# Antibody substitutions against a DUF6984 protein

The target is a DUF6984 domain-containing protein from Prevotellaceae.

Target sequence: MAIEYKNTIRRPTLEELLLIEYLAQKGQYRLEADWQQSIWVEPITEERMGPIAIAMNNGVPQKNIRSYWIADCHFYDEDGMGVAAYLLVDGTRSLCELDLWKYDDTEILSLPSSTDKFEDIPMGKSFKRW

Starting Fv, with heavy (HC) and light (LC) chains each numbered sequentially: VH: EVQLQQSGAELVKPGASVKISCKASGYVFTLRDMNWVKQSRGKSLEWIGYIDPRIGETNYNQRFKGKATLTVDKSSSTAYIQLNSLTSEDSAVYYCARQMHRQNGILDYWGQGTSVTVSS VL: DIVMTQTTSSLSASLGDRVTISCRASQDIEESLNWYQQKPDGTVKLLLYYTNILYSGVPSRFSGSGSGTDYSLTISNLEPEDIATYYCQQDYSDTVTFGGGTKLEIK

Modelled complex:
Amino acid sequence: MAIEYKNTIRRPTLEELLLIEYLAQKGQYRLEADWQQSIWVEPITEERMGPIAIAMNNGVPQKNIRSYWIADCHFYDEDGMGVAAYLLVDGTRSLCELDLWKYDDTEILSLPSSTDKFEDIPMGKSFKRW
Amino acid sequence: EVQLQQSGAELVKPGASVKISCKASGYVFTLRDMNWVKQSRGKSLEWIGYIDPRIGETNYNQRFKGKATLTVDKSSSTAYIQLNSLTSEDSAVYYCARQMHRQNGILDYWGQGTSVTVSS
Amino acid sequence: DIVMTQTTSSLSASLGDRVTISCRASQDIEESLNWYQQKPDGTVKLLLYYTNILYSGVPSRFSGSGSGTDYSLTISNLEPEDIATYYCQQDYSDTVTFGGGTKLEIK
Repeated sequence: MAIEYKNTIRRPTLEELLLIEYLAQKGQYRLEADWQQSIWVEPITEERMGPIAIAMNNGVPQKNIRSYWIADCHFYDEDGMGVAAYLLVDGTRSLCELDLWKYDDTEILSLPSSTDKFEDIPMGKSFKRW
Repeated sequence: EVQLQQSGAELVKPGASVKISCKASGYVFTLRDMNWVKQSRGKSLEWIGYIDPRIGETNYNQRFKGKATLTVDKSSSTAYIQLNSLTSEDSAVYYCARQMHRQNGILDYWGQGTSVTVSS
Repeated sequence: DIVMTQTTSSLSASLGDRVTISCRASQDIEESLNWYQQKPDGTVKLLLYYTNILYSGVPSRFSGSGSGTDYSLTISNLEPEDIATYYCQQDYSDTVTFGGGTKLEIK
């Protein structure tokens, strides 16, 4: 039986905005001047700090769409475990997802509040499957 | 608890087709790709391909294009592999295996395997 | 395709031994190397991923190491349940490939 998640479309948290902006700049994605005022997100899972669907320009976040990787980074969670973060675009090259993977596959406890915590992924490479 | 329950063993004639099911439970089916792996008797594991259950897109090992077709039924949380134009070389155990994360190819849960025997 | 080679196809050891199983990739796979255990009844389980990260519920006597093209799985303090065939697998490329397996038997 399929499990259906009932998630609320919301504004990103400050920490999510920071990570999205960092990754967008790293991936050479141009953010318009007032982008933070027109971005909406929706959690994809019931995890507190899981992947989120993104819609720019006051659109509606869409799950279950094809996406394309543009940037990634790494940070350490509160428990010292590494977390990879991935920023993805849809087929029109509009931001569509922020994806997160904690290396021991446990729940992420917090996102960093400062960009000096973000590093290049030291081991793995993000890979999109189109 | 994550479980992948596969359909039972198949005894089929050369030239026929077979369809194997893999019913998933214990996680959100659409959030993890489903992979299929072949193991011929006394041989290593061969990756067949995966299917993204969100959008139905597949990626096949070139050696299995035209032989295998991967599909899903989201409403029953079930993945399928169909094997066509069977020959004795298709006799093997077939596993479904869940991908840990869509950004990697790590297979963290496996079905029990389905034996396919092709005999004249 | 990236060819994964496990040169030792079969290994015998005693209970309590420490064994090391080698795996070599045909190119640098940047530590994208996973290990699986297949029991005699056909059951397959993930042991380690990304070279040395222990999967949840796997005993700490399993460990992994390596870089570039050369990788290994080490099993310390062998127990009877460790009778199995061990496979390495790369997920560096779009086409996943497995090593030929190393069958571990306990004397």

All structures and binding changes here are computed predictions, not laboratory measurements.

## Heavy-chain loops and their light-chain neighbours

Problem: Would you expect HC Y50Q to help this binder engage the target?

Solution: No, predicted engagement is about the same, and the starting design remains the reference. In CDR-H2, HC Tyr50 only grazes target Arg129, and glutamine finds no lasting partner. The pose shifts, adding salt bridges to target Asp105 but losing some packing on Trp101, changes that may offset each other.

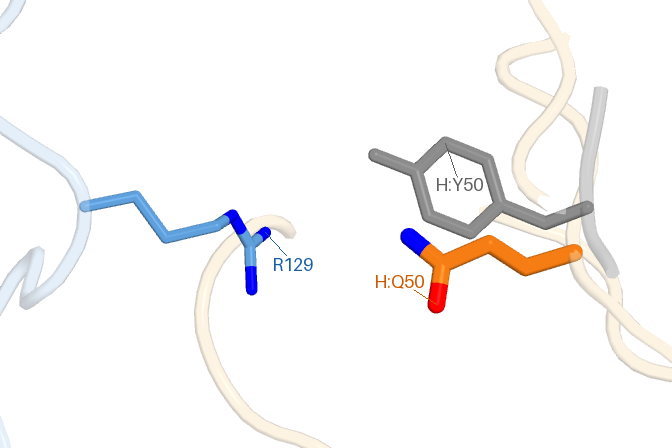
HC Y50Q, with the old side chain gray, the new one orange and target Arg129 blue. The close-ups each come from a single predicted structure, whose polar contacts are dashed; the text goes by what most predictions agree on, which may be fewer bonds.

Problem: Would HC R54W with HC G105I strengthen the modelled grip?

Solution: No, the predicted grip weakens. HC Arg54 in CDR-H2 rests against target Asn64 and forms a salt bridge with Glu97, while HC Gly105 in CDR-H3 brushes target Arg129. The variant cannot be placed reliably, so lost charge pairing and added bulk are only possible causes.

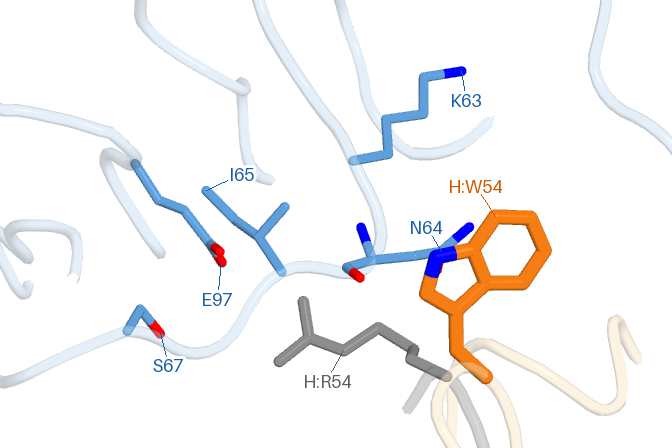
HC R54W overlaid on the reference pose, near target Asn64, Ile65 and Glu97.

Problem: Is HC R54T enhancing, neutral or detrimental for predicted affinity?

Solution: It is predicted to be detrimental. No dependable pose emerges, but this single substitution isolates HC Arg54. Threonine, like tryptophan, has no positive charge to offer target Glu97, which suggests that the salt bridge matters.

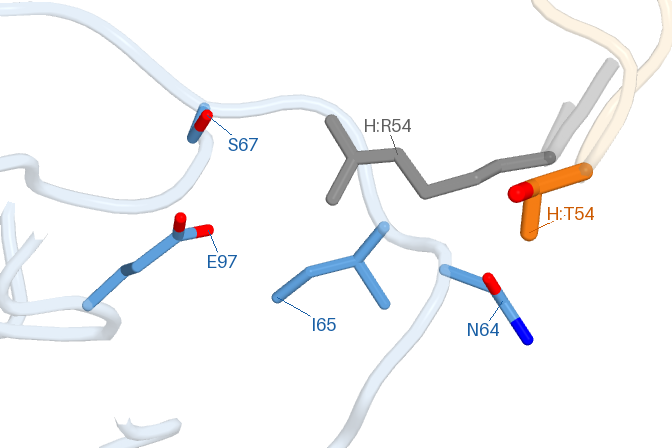
HC R54T overlaid on the reference pose, near target Asn64 and Glu97.

Problem: Is HC H101S with LC Y50M expected to give the target a stronger partner than the reference?

Solution: No, a weaker one is predicted. HC His101 in CDR-H3 hydrogen-bonds to target Asp99 and lies against Trp101. LC Tyr50 in CDR-L2 contacts target Met123 and hydrogen-bonds to the Gly124 backbone. Losing either ring could be responsible, and the new contacts are uncertain.

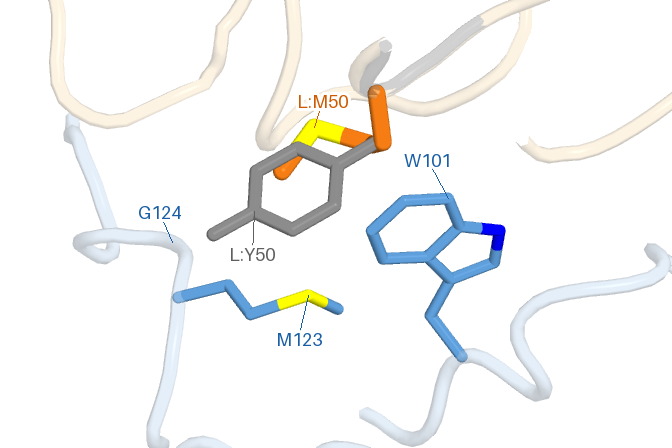
LC Y50M overlaid on the reference pose, with target Trp101, Met123 and Gly124.

Problem: Does LC E30R make this a better predicted binder?

Solution: Yes, predicted binding improves, and this variant becomes the reference. Both side chains at this CDR-L1 position merely skim target Met123, so local contacts do not explain the gain. Elsewhere, HC Arg32 gains a salt bridge to target Asp105, and HC Arg54 loses its packing against target Asn64.

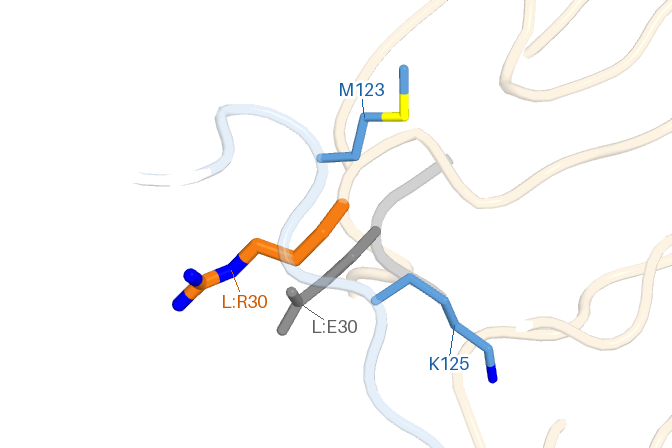
LC E30R with target Met123 and Lys125.

## CDR-H3 and the acidic strand

Problem: Would you expect HC R102P with HC N104S to help engagement?

Solution: No, the pair is predicted to hinder it severely. HC Arg102 forms salt bridges with target Glu97 and Asp99, whereas HC Asn104 makes only glancing contacts. Proline removes the charge and a backbone hydrogen-bond donor, and may distort the loop. The pose is unreliable, however, and neither substitution is tested alone.

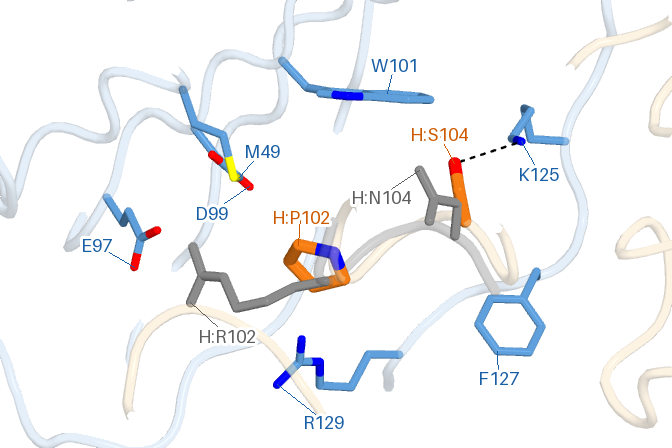
HC R102P and N104S with target Glu97, Asp99, Trp101 and Phe127.

## Around the target's C-terminal loop

Problem: Would LC Y50I strengthen the modelled grip?

Solution: No, predicted binding stays roughly where it was, so the reference stands. LC Tyr50 now hydrogen-bonds to the backbone of target Pro122 and Met123. In a shifted pose, isoleucine instead nestles against target Trp101, Lys125 and Phe127, and HC Tyr50 meets target Trp130. Nonpolar packing may compensate for the lost bonds.

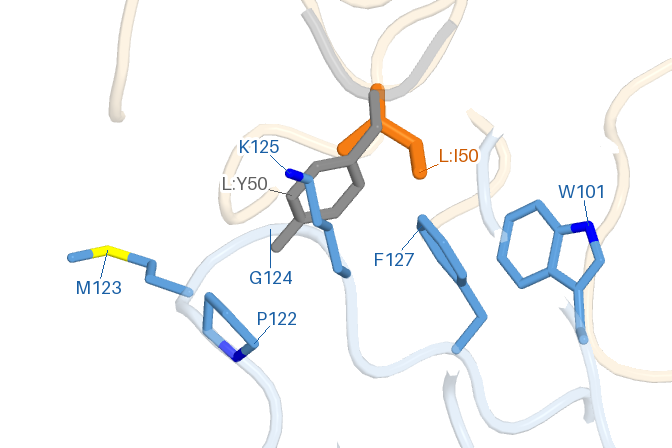
LC Y50I with target Trp101, Met123, Lys125 and Phe127.

Problem: Classify the effect of LC Y50H on predicted affinity: enhancing, neutral or detrimental?

Solution: It is predicted to be neutral, and tyrosine stays. Histidine gives up tyrosine's contacts and scarcely reaches target Ser126, so those contacts appear dispensable.

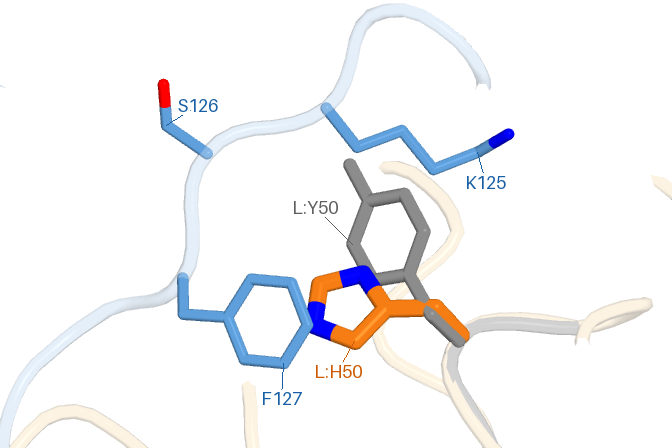
LC Y50H, with the reference overlaid on the new pose, near target Lys125, Ser126 and Phe127.

Problem: Can you work out whether HC D33N with LC D91K gives the target a stronger predicted partner?

Solution: The partner is predicted to be equivalent, and neither substitution is kept. In CDR-H1, neutral asparagine loses the salt bridge from HC Asp33 to target Lys128. LC position 91 in CDR-L3 makes only marginal contact before and after. New packing between LC Tyr50 and target Trp101 may balance the loss.

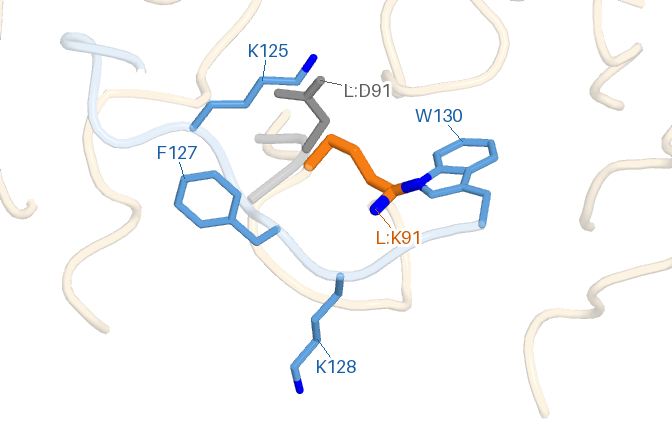
LC D91K with target Lys125, Phe127, Lys128 and Trp130.

Problem: Does LC D94W make this a better predicted binder?

Solution: No, it is predicted to be a worse one. LC Asp94 in CDR-L3 lightly touches target Ser126 and Phe127, which does little to explain the decline. Tryptophan may be too bulky here, though its placement is unresolved.

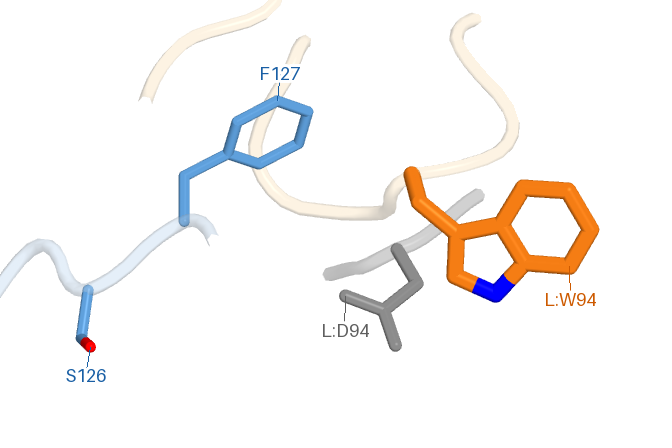
LC D94W with target Ser126 and Phe127.

## CDR-H1 and CDR-H2, with CDR-L3

Problem: Would you expect HC R32G with HC E57H to help engagement?

Solution: No, predicted engagement falls sharply. The reference has salt bridges from HC Arg32 to target Asp105 and from HC Glu57 to target Arg66. The variant yields no trustworthy structure. Losing these charge pairs is a plausible cause, but their separate contributions are unknown.

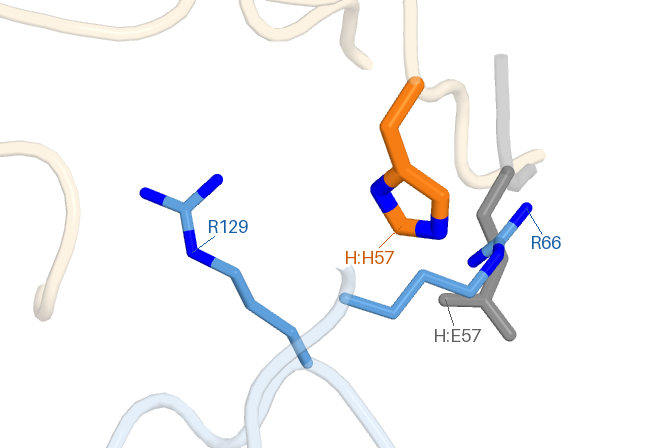
HC E57H with target Arg66 and Arg129.

Problem: Would HC D52E with LC S93L strengthen the modelled grip?

Solution: No, predicted binding hardly moves, and the reference is unchanged. HC Asp52 pairs with target Lys128, while the longer glutamate only grazes target Arg129. LC position 93 stays at the fringe of the interface. Again, a salt bridge to target Lys128 seems expendable.

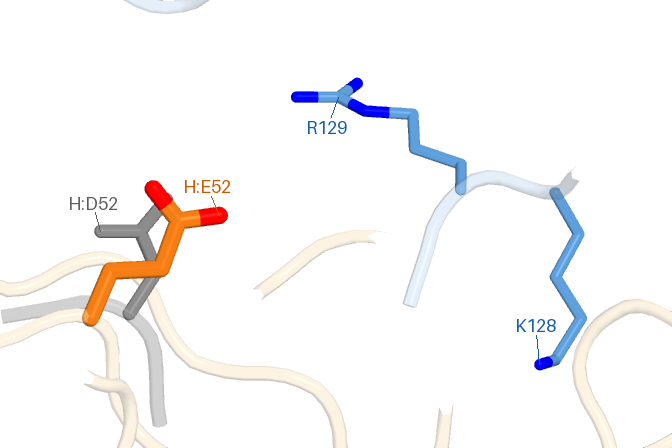
HC D52E with target Lys128 and Arg129.

Problem: Is HC T30I with LC D91S enhancing, neutral or detrimental for predicted affinity?

Solution: It is predicted to be strongly enhancing, and both substitutions enter the reference. HC position 30 trades a faint contact with target Asn64 for one with Ile44. LC Asp91 only brushes target Lys125 and Phe127, but LC Ser91 hydrogen-bonds through its backbone to target Lys128.

The pose also shifts. HC Val28, Arg54 and Arg102 gain packing against target Thr45, Asn64 and Phe127 respectively, while HC Gln103 leaves target Tyr86 and LC Tyr49 loses a hydrogen bond to target Tyr103. The gain may come from this overall reseating, and neither substitution can take sole credit.

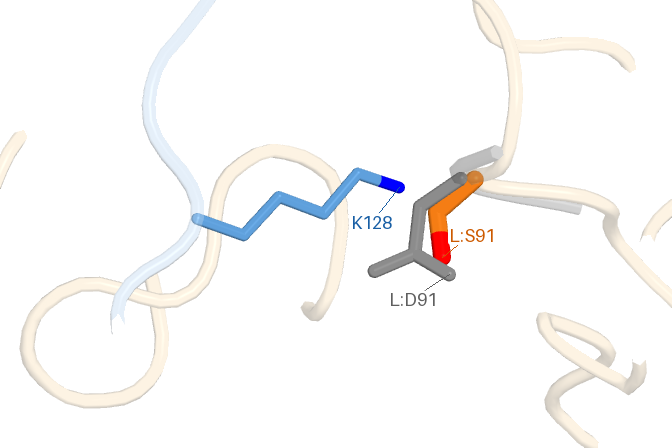
LC D91S, with the reference overlaid on the new pose, beside target Lys128.

## CDR-H3 and CDR-L1

Problem: Is HC R102T with LC R30E expected to give the target a stronger partner?

Solution: Yes, a stronger partner is predicted, and both substitutions are kept. HC Thr102 gives up arginine's salt bridges to target Glu97 and Asp99, but no longer puts a positive charge beside target Arg129. It retains packing against target Tyr86 and Phe127 and a backbone hydrogen bond with Lys128, and adds a hydrogen bond to Tyr86. That bond and reduced repulsion may outweigh the lost bridges, though the substitution is not isolated. LC position 30 returns to glutamate, with no stable contact either way, and HC Val28 gains packing against target Glu47.

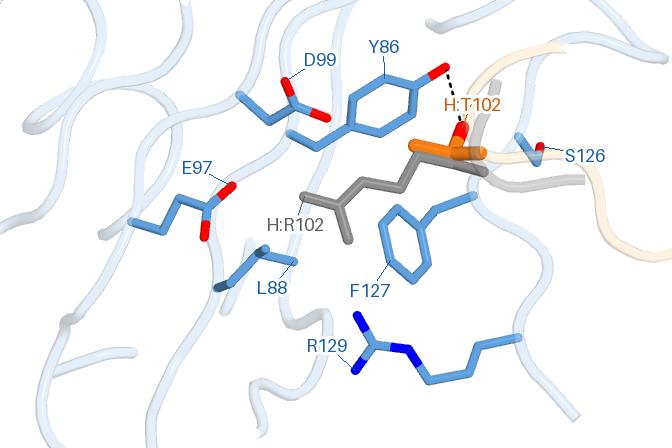
HC R102T with target Tyr86, Glu97, Asp99, Phe127 and Arg129.

## The whole interface

This last variant is the best overall, with a confidently modelled interface and far better predicted binding than the start. It carries HC T30I, HC R102T and LC D91S.

Final sequence: VH: EVQLQQSGAELVKPGASVKISCKASGYVFILRDMNWVKQSRGKSLEWIGYIDPRIGETNYNQRFKGKATLTVDKSSSTAYIQLNSLTSEDSAVYYCARQMHTQNGILDYWGQGTSVTVSS VL: DIVMTQTTSSLSASLGDRVTISCRASQDIEESLNWYQQKPDGTVKLLLYYTNILYSGVPSRFSGSGSGTDYSLTISNLEPEDIATYYCQQSYSDTVTFGGGTKLEIK

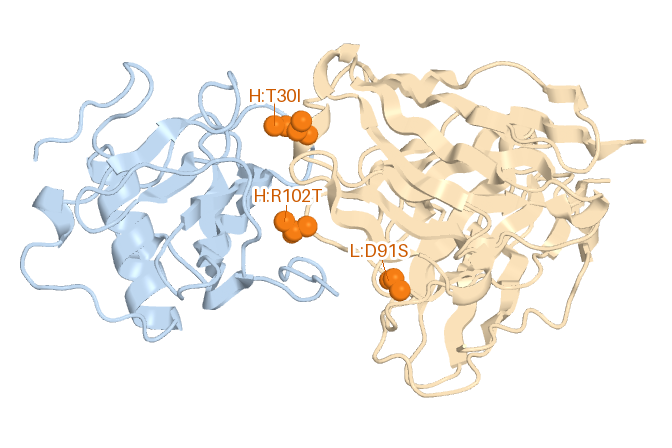
The final complex, with the target pale blue, the binder pale orange and side chains that differ from the start as orange spheres.

The predictions favor complementary charges in the heavy chain: HC Arg54 for target Glu97 and, on evidence from a paired change, HC Arg32 for target Asp105 and HC Glu57 for target Arg66. Nonpolar HC Val28 and Leu31 cover the target loop around Thr45. HC Met100 and His101 lie against target Trp101, with the histidine also hydrogen-bonding to target Asp99.

Near the target's C-terminal loop, the favored design has small polar residues at HC 102 and LC 91. These join HC Asn104 in backbone hydrogen bonds to target Lys128, while HC Tyr50, LC Asp94 and LC Val96 pack around target Trp130.

Position 50 of each chain tolerates the single substitutions tried. The predictions argue against removing the charge at HC 54, placing tryptophan at LC 94, or replacing HC Arg32 and Glu57 together. Proline at HC 102 and serine at HC 101 also look risky, though each appears only alongside another substitution.